Mutating an antibody Fv against a ubiquitin-like domain from Hexamita inflata

The target was a ubiquitin-like domain superfamily protein from Hexamita inflata: MTQNTRPTNQRAYDPTFSGNIIKIKINTIDLDTKDGFTAYKLRQMIVFTFHLICKPNSFDVYFEDQLLSDTLLTLADYGISNGSSLTLKYKK

The starting Fv, with the heavy and light chains each numbered sequentially: VH: QVQLQESGPGLVAPSQSLSITCTVSGFSLRISTVNWVRQPPGKGLEWLGMIKHNGSASYNSALKSRLSISKDNSKSQVFLKMNSLHTDDTARYYCARLNEADPSYWGQGTTVTVSS VL: DIVLTQSPASLSASVGETVTITCRASGNIGGWLAWYQQKQGKSPQLLVYYATYLVDGVPSRFSGSGSGTQYSLKINSLQPDDFGSYYCQHIDRRPFTFGGGTKLEIK

All structures and changes in binding described here were predicted, and none was measured.

The first round made heavy S32->T/light Y49->S/light D92->S, and this variant was predicted to be a weaker binder than its parent, the starting Fv. Light D92 had formed salt bridges with target R11 and K41, whereas the neutral serine only grazed T16 and F17. Light Y49, a framework residue, had rested against target P56 and hydrogen-bonded to N57, while its replacement engaged Y40 instead. Heavy position 32 stayed at the margin of target D70. The lost charge pairing was a plausible cause, although the mutations were not separated.

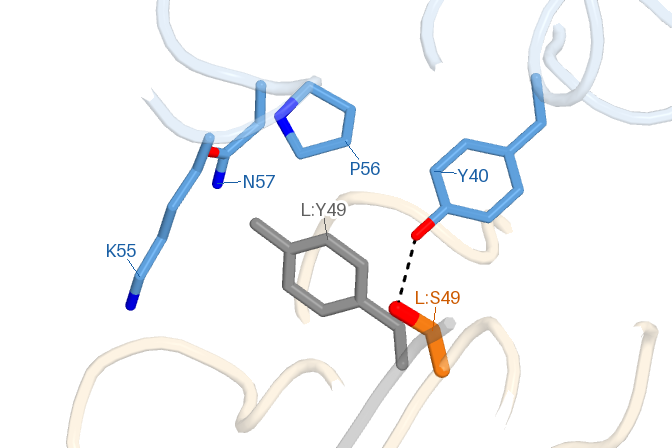
Light Y49->S near target Y40, K55, P56 and N57, with the old side chain gray, the new one orange and target residues blue. These views use one predicted model apiece and draw its polar contacts as dashes; the text counts only contacts that most of the models share.

Heavy S32->T/heavy R97->L/light Y53->F likely made the Fv a far looser binder than the parent. The variant could not be placed reliably on the target, so only the old contacts offered clues. Heavy R97 in CDR-H3 had paired with target D70 and hydrogen-bonded to the S69 backbone, and leucine can do neither. Light Y53->F removed just a hydroxyl from a ring lying against target K55 and P56. The parent was kept.

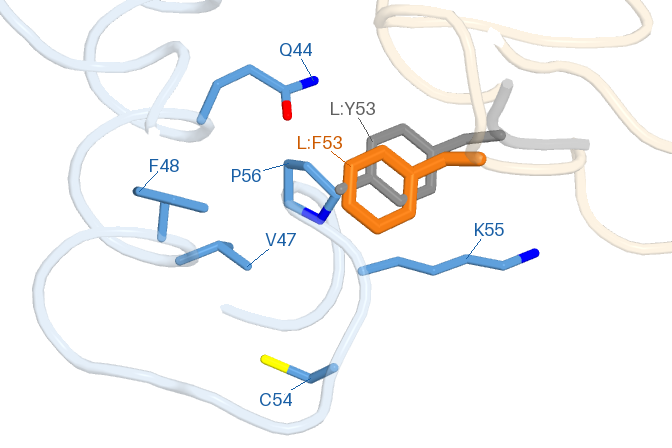
Light Y53->F with target Q44, V47, F48, C54, K55 and P56.

For the heavy S32->G/light I91->G/light D92->Y variant, binding to the target probably deteriorated sharply. Again, no dependable model of the complex emerged. Glycine removed the light I91 side chain that had leaned on target Y40, and tyrosine removed the acid facing R11 and K41. Neighboring CDR-L3 residues thus gave up hydrophobic bulk and charge together, while the new glycines may also have loosened their loops.

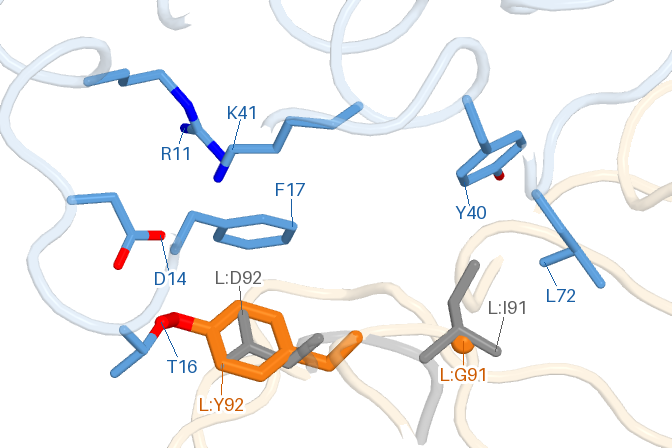
Light D92->Y and I91->G with target R11, D14, T16, F17, Y40, K41 and L72.

With heavy M50->W/heavy D102->S/light G30->F, the complex was predicted to hold together less tightly than the parent's. Both aromatic residues found partners: heavy W50 settled against target L72, and light F30 against R11. However, heavy S102 lost the aspartate's faint contact with target K91, and heavy K52 no longer nestled against D77. The added contacts did not explain the decline, and the variant was dropped.

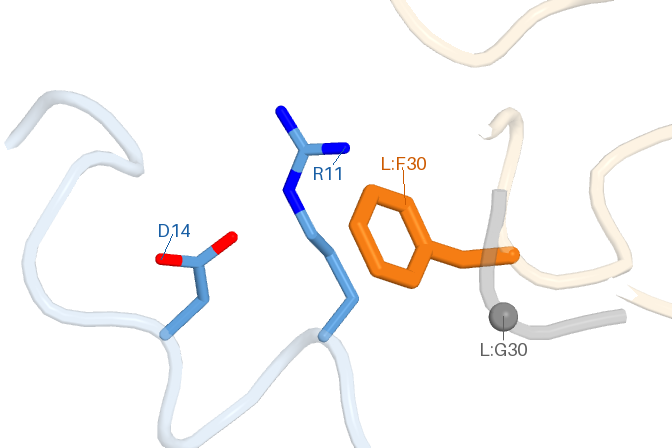
Light G30->F with target R11 and D14.

The light Y49->R/D56->Y/F96->W variant was predicted to be a much weaker binder than the parent, and its position on the target was uncertain. Light D56 had formed a salt bridge with target K55. Removing that acid while adding an arginine nearby may have made this edge of the Fv less welcoming to the lysine. Tryptophan also needed more room than light F96, which had sat against target L72.

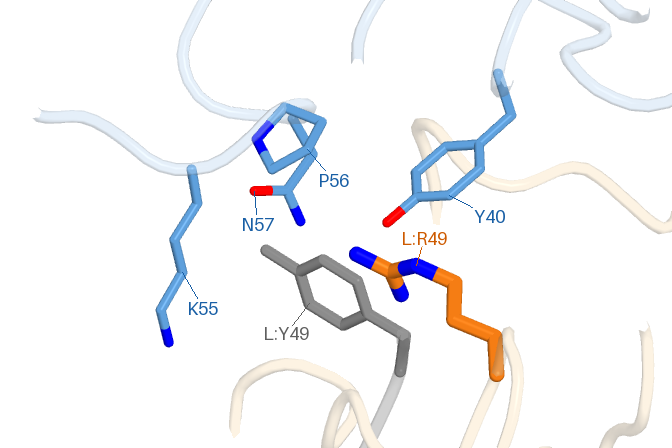
Light Y49->R with target Y40, K55, P56 and N57.

Heavy H53->N likely left binding neither tighter nor looser. The CDR-H2 histidine had touched target L73 and D77 and hydrogen-bonded to the D77 backbone. Asparagine retained only the L73 contact, suggesting that the hydrogen bond contributed little. With no gain, the parent kept its histidine.

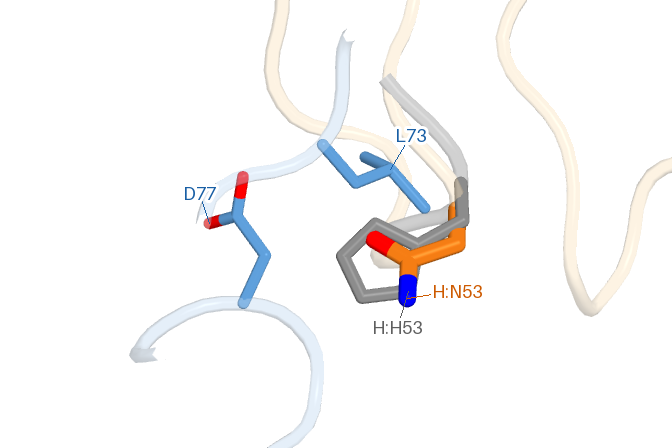
Heavy H53->N with target L73 and D77.

For the heavy A101->P variant, binding probably improved. The CDR-H3 alanine had touched target N57 and made a backbone hydrogen bond to it. Proline lost that bond but stayed against N57 and also reached Y40. Its ring offers more nonpolar surface and restricts the backbone, either of which could have outweighed the losses, including the hold of light Y49 on target P56 and N57. This variant became the parent.

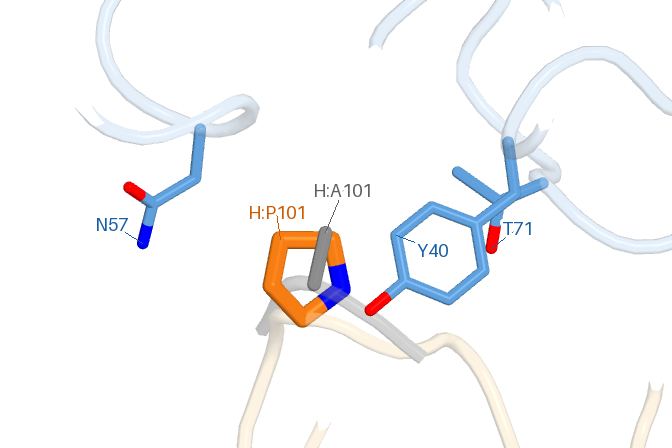
Heavy A101->P with target Y40, N57 and T71.

In the prediction for light Y49->R/Y50->N/F96->Y, the complex was far less tight than the new parent's. Light R49 only skimmed target Y40, light N50 traded the tyrosine's contact with Q44 for one with Y40, and light Y96 hydrogen-bonded to the L72 backbone in place of the old nonpolar contact. Heavy M50 also lost target L72, and heavy R97 lost its salt bridge to D70. The new polar contact apparently could not repay this wider disturbance.

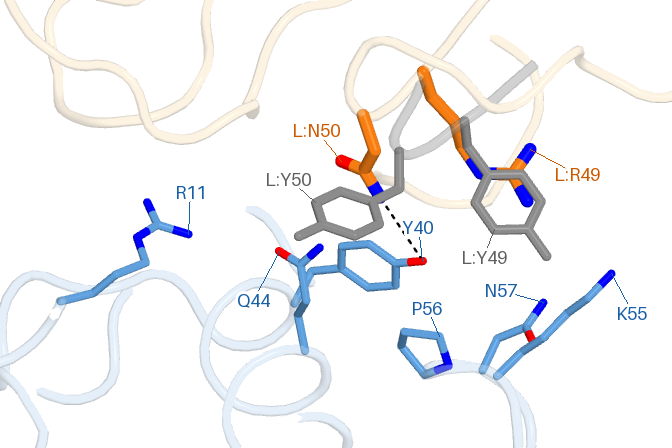
Light Y50->N and Y49->R with target R11, Y40, Q44, K55, P56 and N57.

The heavy N99->S variant was modelled as a weaker binder than the parent. This CDR-H3 asparagine had hydrogen-bonded to the target S69 backbone and to both the backbone and side chain of T71. The shorter serine held on to T71 but not S69. That shorter reach may have been the cost, despite contacts gained elsewhere, and the parent stayed unchanged.

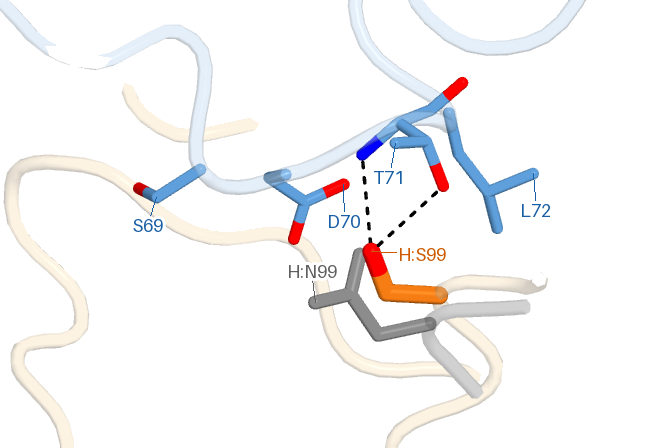
Heavy N99->S with target S69, D70, T71 and L72.

Heavy N99->S/light W32->T/light D92->E likely made the Fv a tighter binder than the parent. This time heavy S99 hydrogen-bonded to target D70 and paired its backbone with that of T71, while heavy R97 lost its D70 salt bridge. Light T32 still met target Y40 and K41 but left Q44, which now bonded to the light G30 backbone. The longer light E92 kept the salt bridge to target K41 and lay against F17. Since the serine alone had been unfavorable, the gain seemed to depend on one or both light-chain mutations, perhaps through a slightly different seating of the Fv. All three were carried forward.

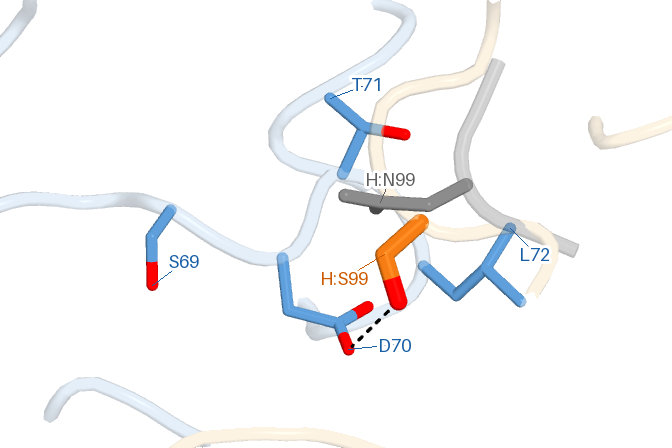
Heavy N99->S with target S69, D70, T71 and L72.

For heavy S32->T/light G30->K/light R93->G, binding probably deteriorated greatly. Light K30 looked useful locally, keeping the backbone bond to target Q44 while adding a salt bridge to D14 and a contact with F17. But light G93 lost the arginine's slight touch on target T16 and S18, heavy T33 shifted from D70 and L73 toward L72, and heavy M50 lost L72. These changes did not clearly explain so large a drop, although a more flexible CDR-L3 may have contributed.

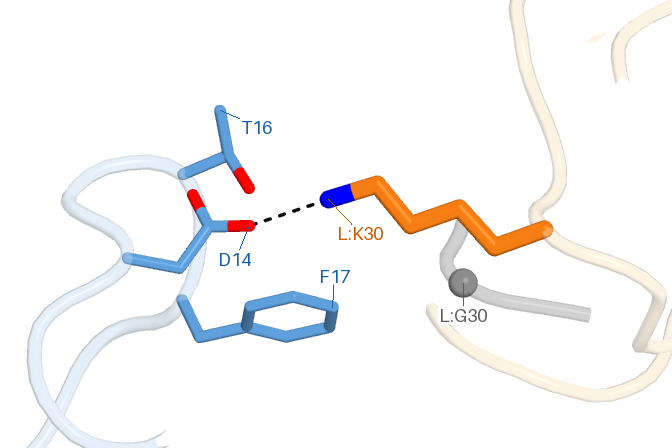
Light G30->K with target D14, T16 and F17.

The complex with the light I29->T/I91->D/E92->R variant was expected to be less tight than the parent's. Light I91 had fitted against target Y40 and L72, with a backbone hydrogen bond to T38, whereas aspartate merely brushed L72. Light R92 turned to target T16, giving up the K41 salt bridge, and light T29 lost a marginal K41 contact. A charge in a hydrophobic spot and a reversed charge beside a lysine were both plausible liabilities. The parent was retained.

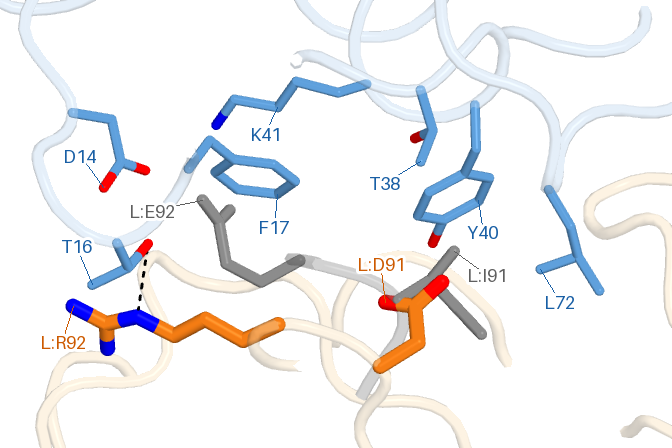
Light E92->R and I91->D with target D14, T16, F17, T38, Y40, K41 and L72.

The heavy L98->M/heavy P103->I/light I91->L variant was predicted to be a stronger binder than the parent. Heavy L98 had scarcely reached target T71 and L72, but the longer, flexible methionine settled against L72. Light L91 preserved the isoleucine's contacts with target T38, Y40 and L72. Heavy position 103 made no lasting contact as either residue, so any effect was presumably through the shape of CDR-H3. In that loop, P101 gained contacts with target N57 and T71, and D102 hydrogen-bonded to N57. The improvement came despite losing the salt bridge from light D56 to target K55, and could not be assigned to one mutation. This variant became the parent.

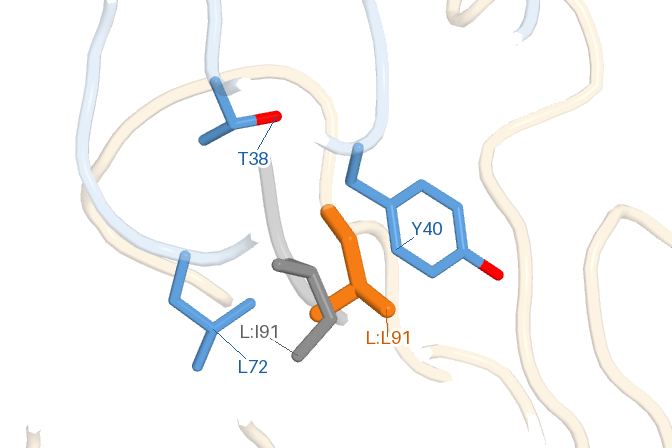
Light I91->L with target T38, Y40 and L72.

Light G31->N likely made binding neither tighter nor looser. Asparagine turned a glancing CDR-L1 contact with target Q44 into a closer one, but formed no hydrogen bond. A little extra surface against this polar side chain seemed to be worth little, and glycine stayed.

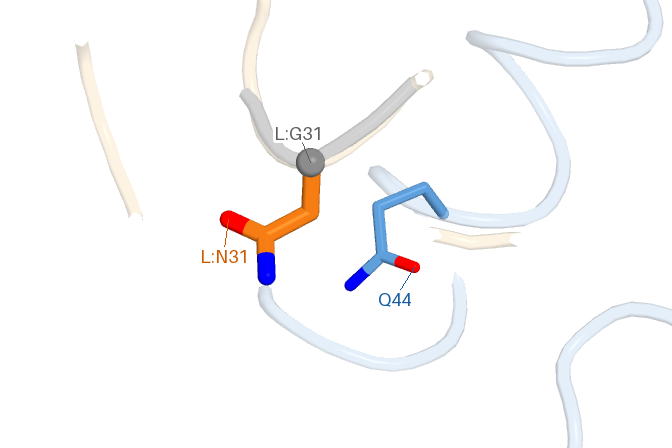
Light G31->N with target Q44.

For the light G30->S variant, binding probably persisted unchanged. Serine kept the backbone bond to target Q44 and added a hydrogen bond to K41. Such a bond replaces interactions with water, which may be why it brought no clear benefit. The mutation was not kept.

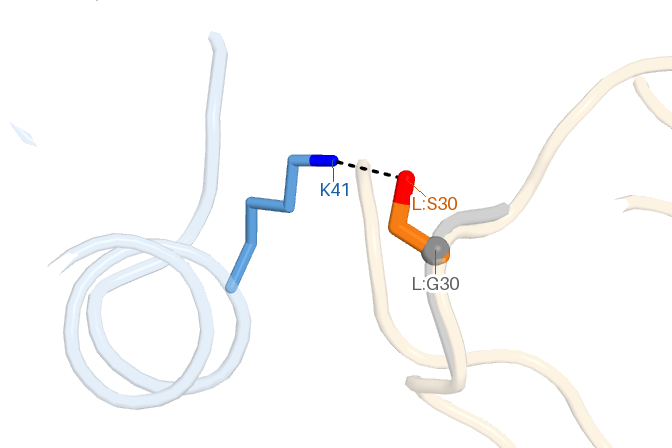
Light G30->S with target K41.

With heavy N35->D/heavy S99->Y/light R94->K, the complex was predicted to be much less tight than the parent's. Heavy Y99 kept its backbone bonds to target T71, but left D70 to lie against Y40 and L72. Light L91 lost target T38 and L72, suggesting that the large ring crowded it. Light K94 did not keep the arginine's salt bridge to target D77, and heavy D35 put a charge near the nonpolar L72. Any of these could have contributed.

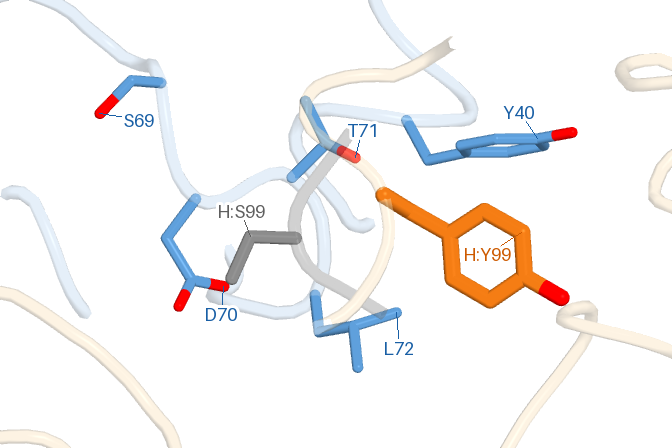
Heavy S99->Y with target Y40, S69, D70, T71 and L72.

The light Y53->Q variant was predicted to be no different from the parent in binding. Glutamine stayed against target K55 but lost P56, while light Y49 regained a hydrogen bond to N57 and light L91 lost L72. The aromatic ring appeared dispensable at this CDR-L2 position, but replacing it offered nothing, so tyrosine remained.

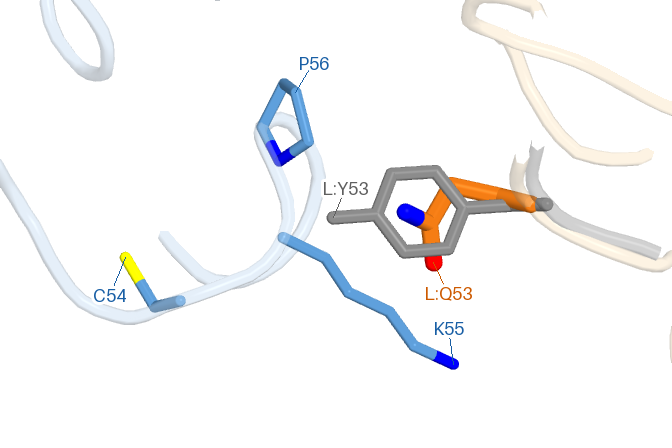
Light Y53->Q with target C54, K55 and P56.

The best design was therefore the last parent, carrying heavy L98->M/N99->S/A101->P/P103->I and light W32->T/I91->L/D92->E. It was predicted to bind far better than the starting Fv, with a confidently modelled interface.

Its sequence was: VH: QVQLQESGPGLVAPSQSLSITCTVSGFSLRISTVNWVRQPPGKGLEWLGMIKHNGSASYNSALKSRLSISKDNSKSQVFLKMNSLHTDDTARYYCARMSEPDISYWGQGTTVTVSS VL: DIVLTQSPASLSASVGETVTITCRASGNIGGTLAWYQQKQGKSPQLLVYYATYLVDGVPSRFSGSGSGTQYSLKINSLQPDDFGSYYCQHLERRPFTFGGGTKLEIK

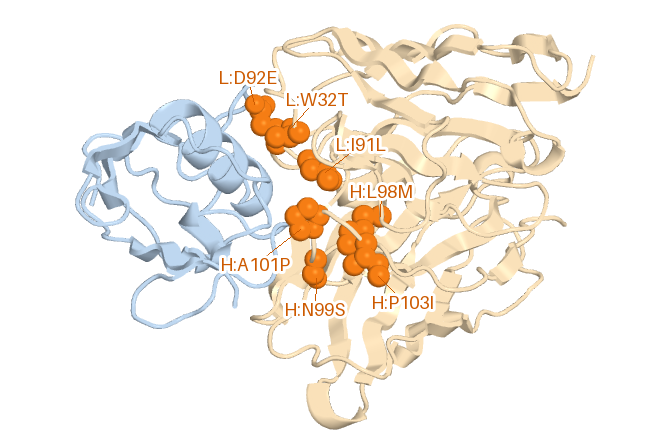
The whole final complex, with the target pale blue, the binder pale orange and side chains that differ from the start shown as orange spheres.

Taken together, the predictions favored nonpolar side chains around target Y40 and L72. Heavy P101 met Y40, heavy M98 and light F96 met L72, and light L91 bridged the two, with light T32 and Y50 also lining Y40. The proline was the only mutation that improved predicted binding on its own.

Around that center, the predictions favored matched polar partners. Target K41 was best served by an acid at light 92, and every variant lacking one fared worse. Target D70 and T71 took hydrogen bonds from heavy T33 and a small polar residue at heavy 99, where serine was favored only alongside the light-chain mutations. Target D77 paired with the basic heavy K52 and light R94, and light R93 hydrogen-bonded along target T16 to S18. Heavy 53 and light 30, 31 and 53 each accepted a neutral polar replacement without benefit.

The disfavored combinations included glycine or aspartate at light 91, glycine at light 93, arginine at light 49, a larger ring at light 96, leucine at heavy 97 and tyrosine at heavy 99. None was tested alone, so these were cautions rather than rules. Overall, the predictions favored a close fit around target Y40 and L72, with the charge partners preserved at K41 and D77, over extra contacts at the rim.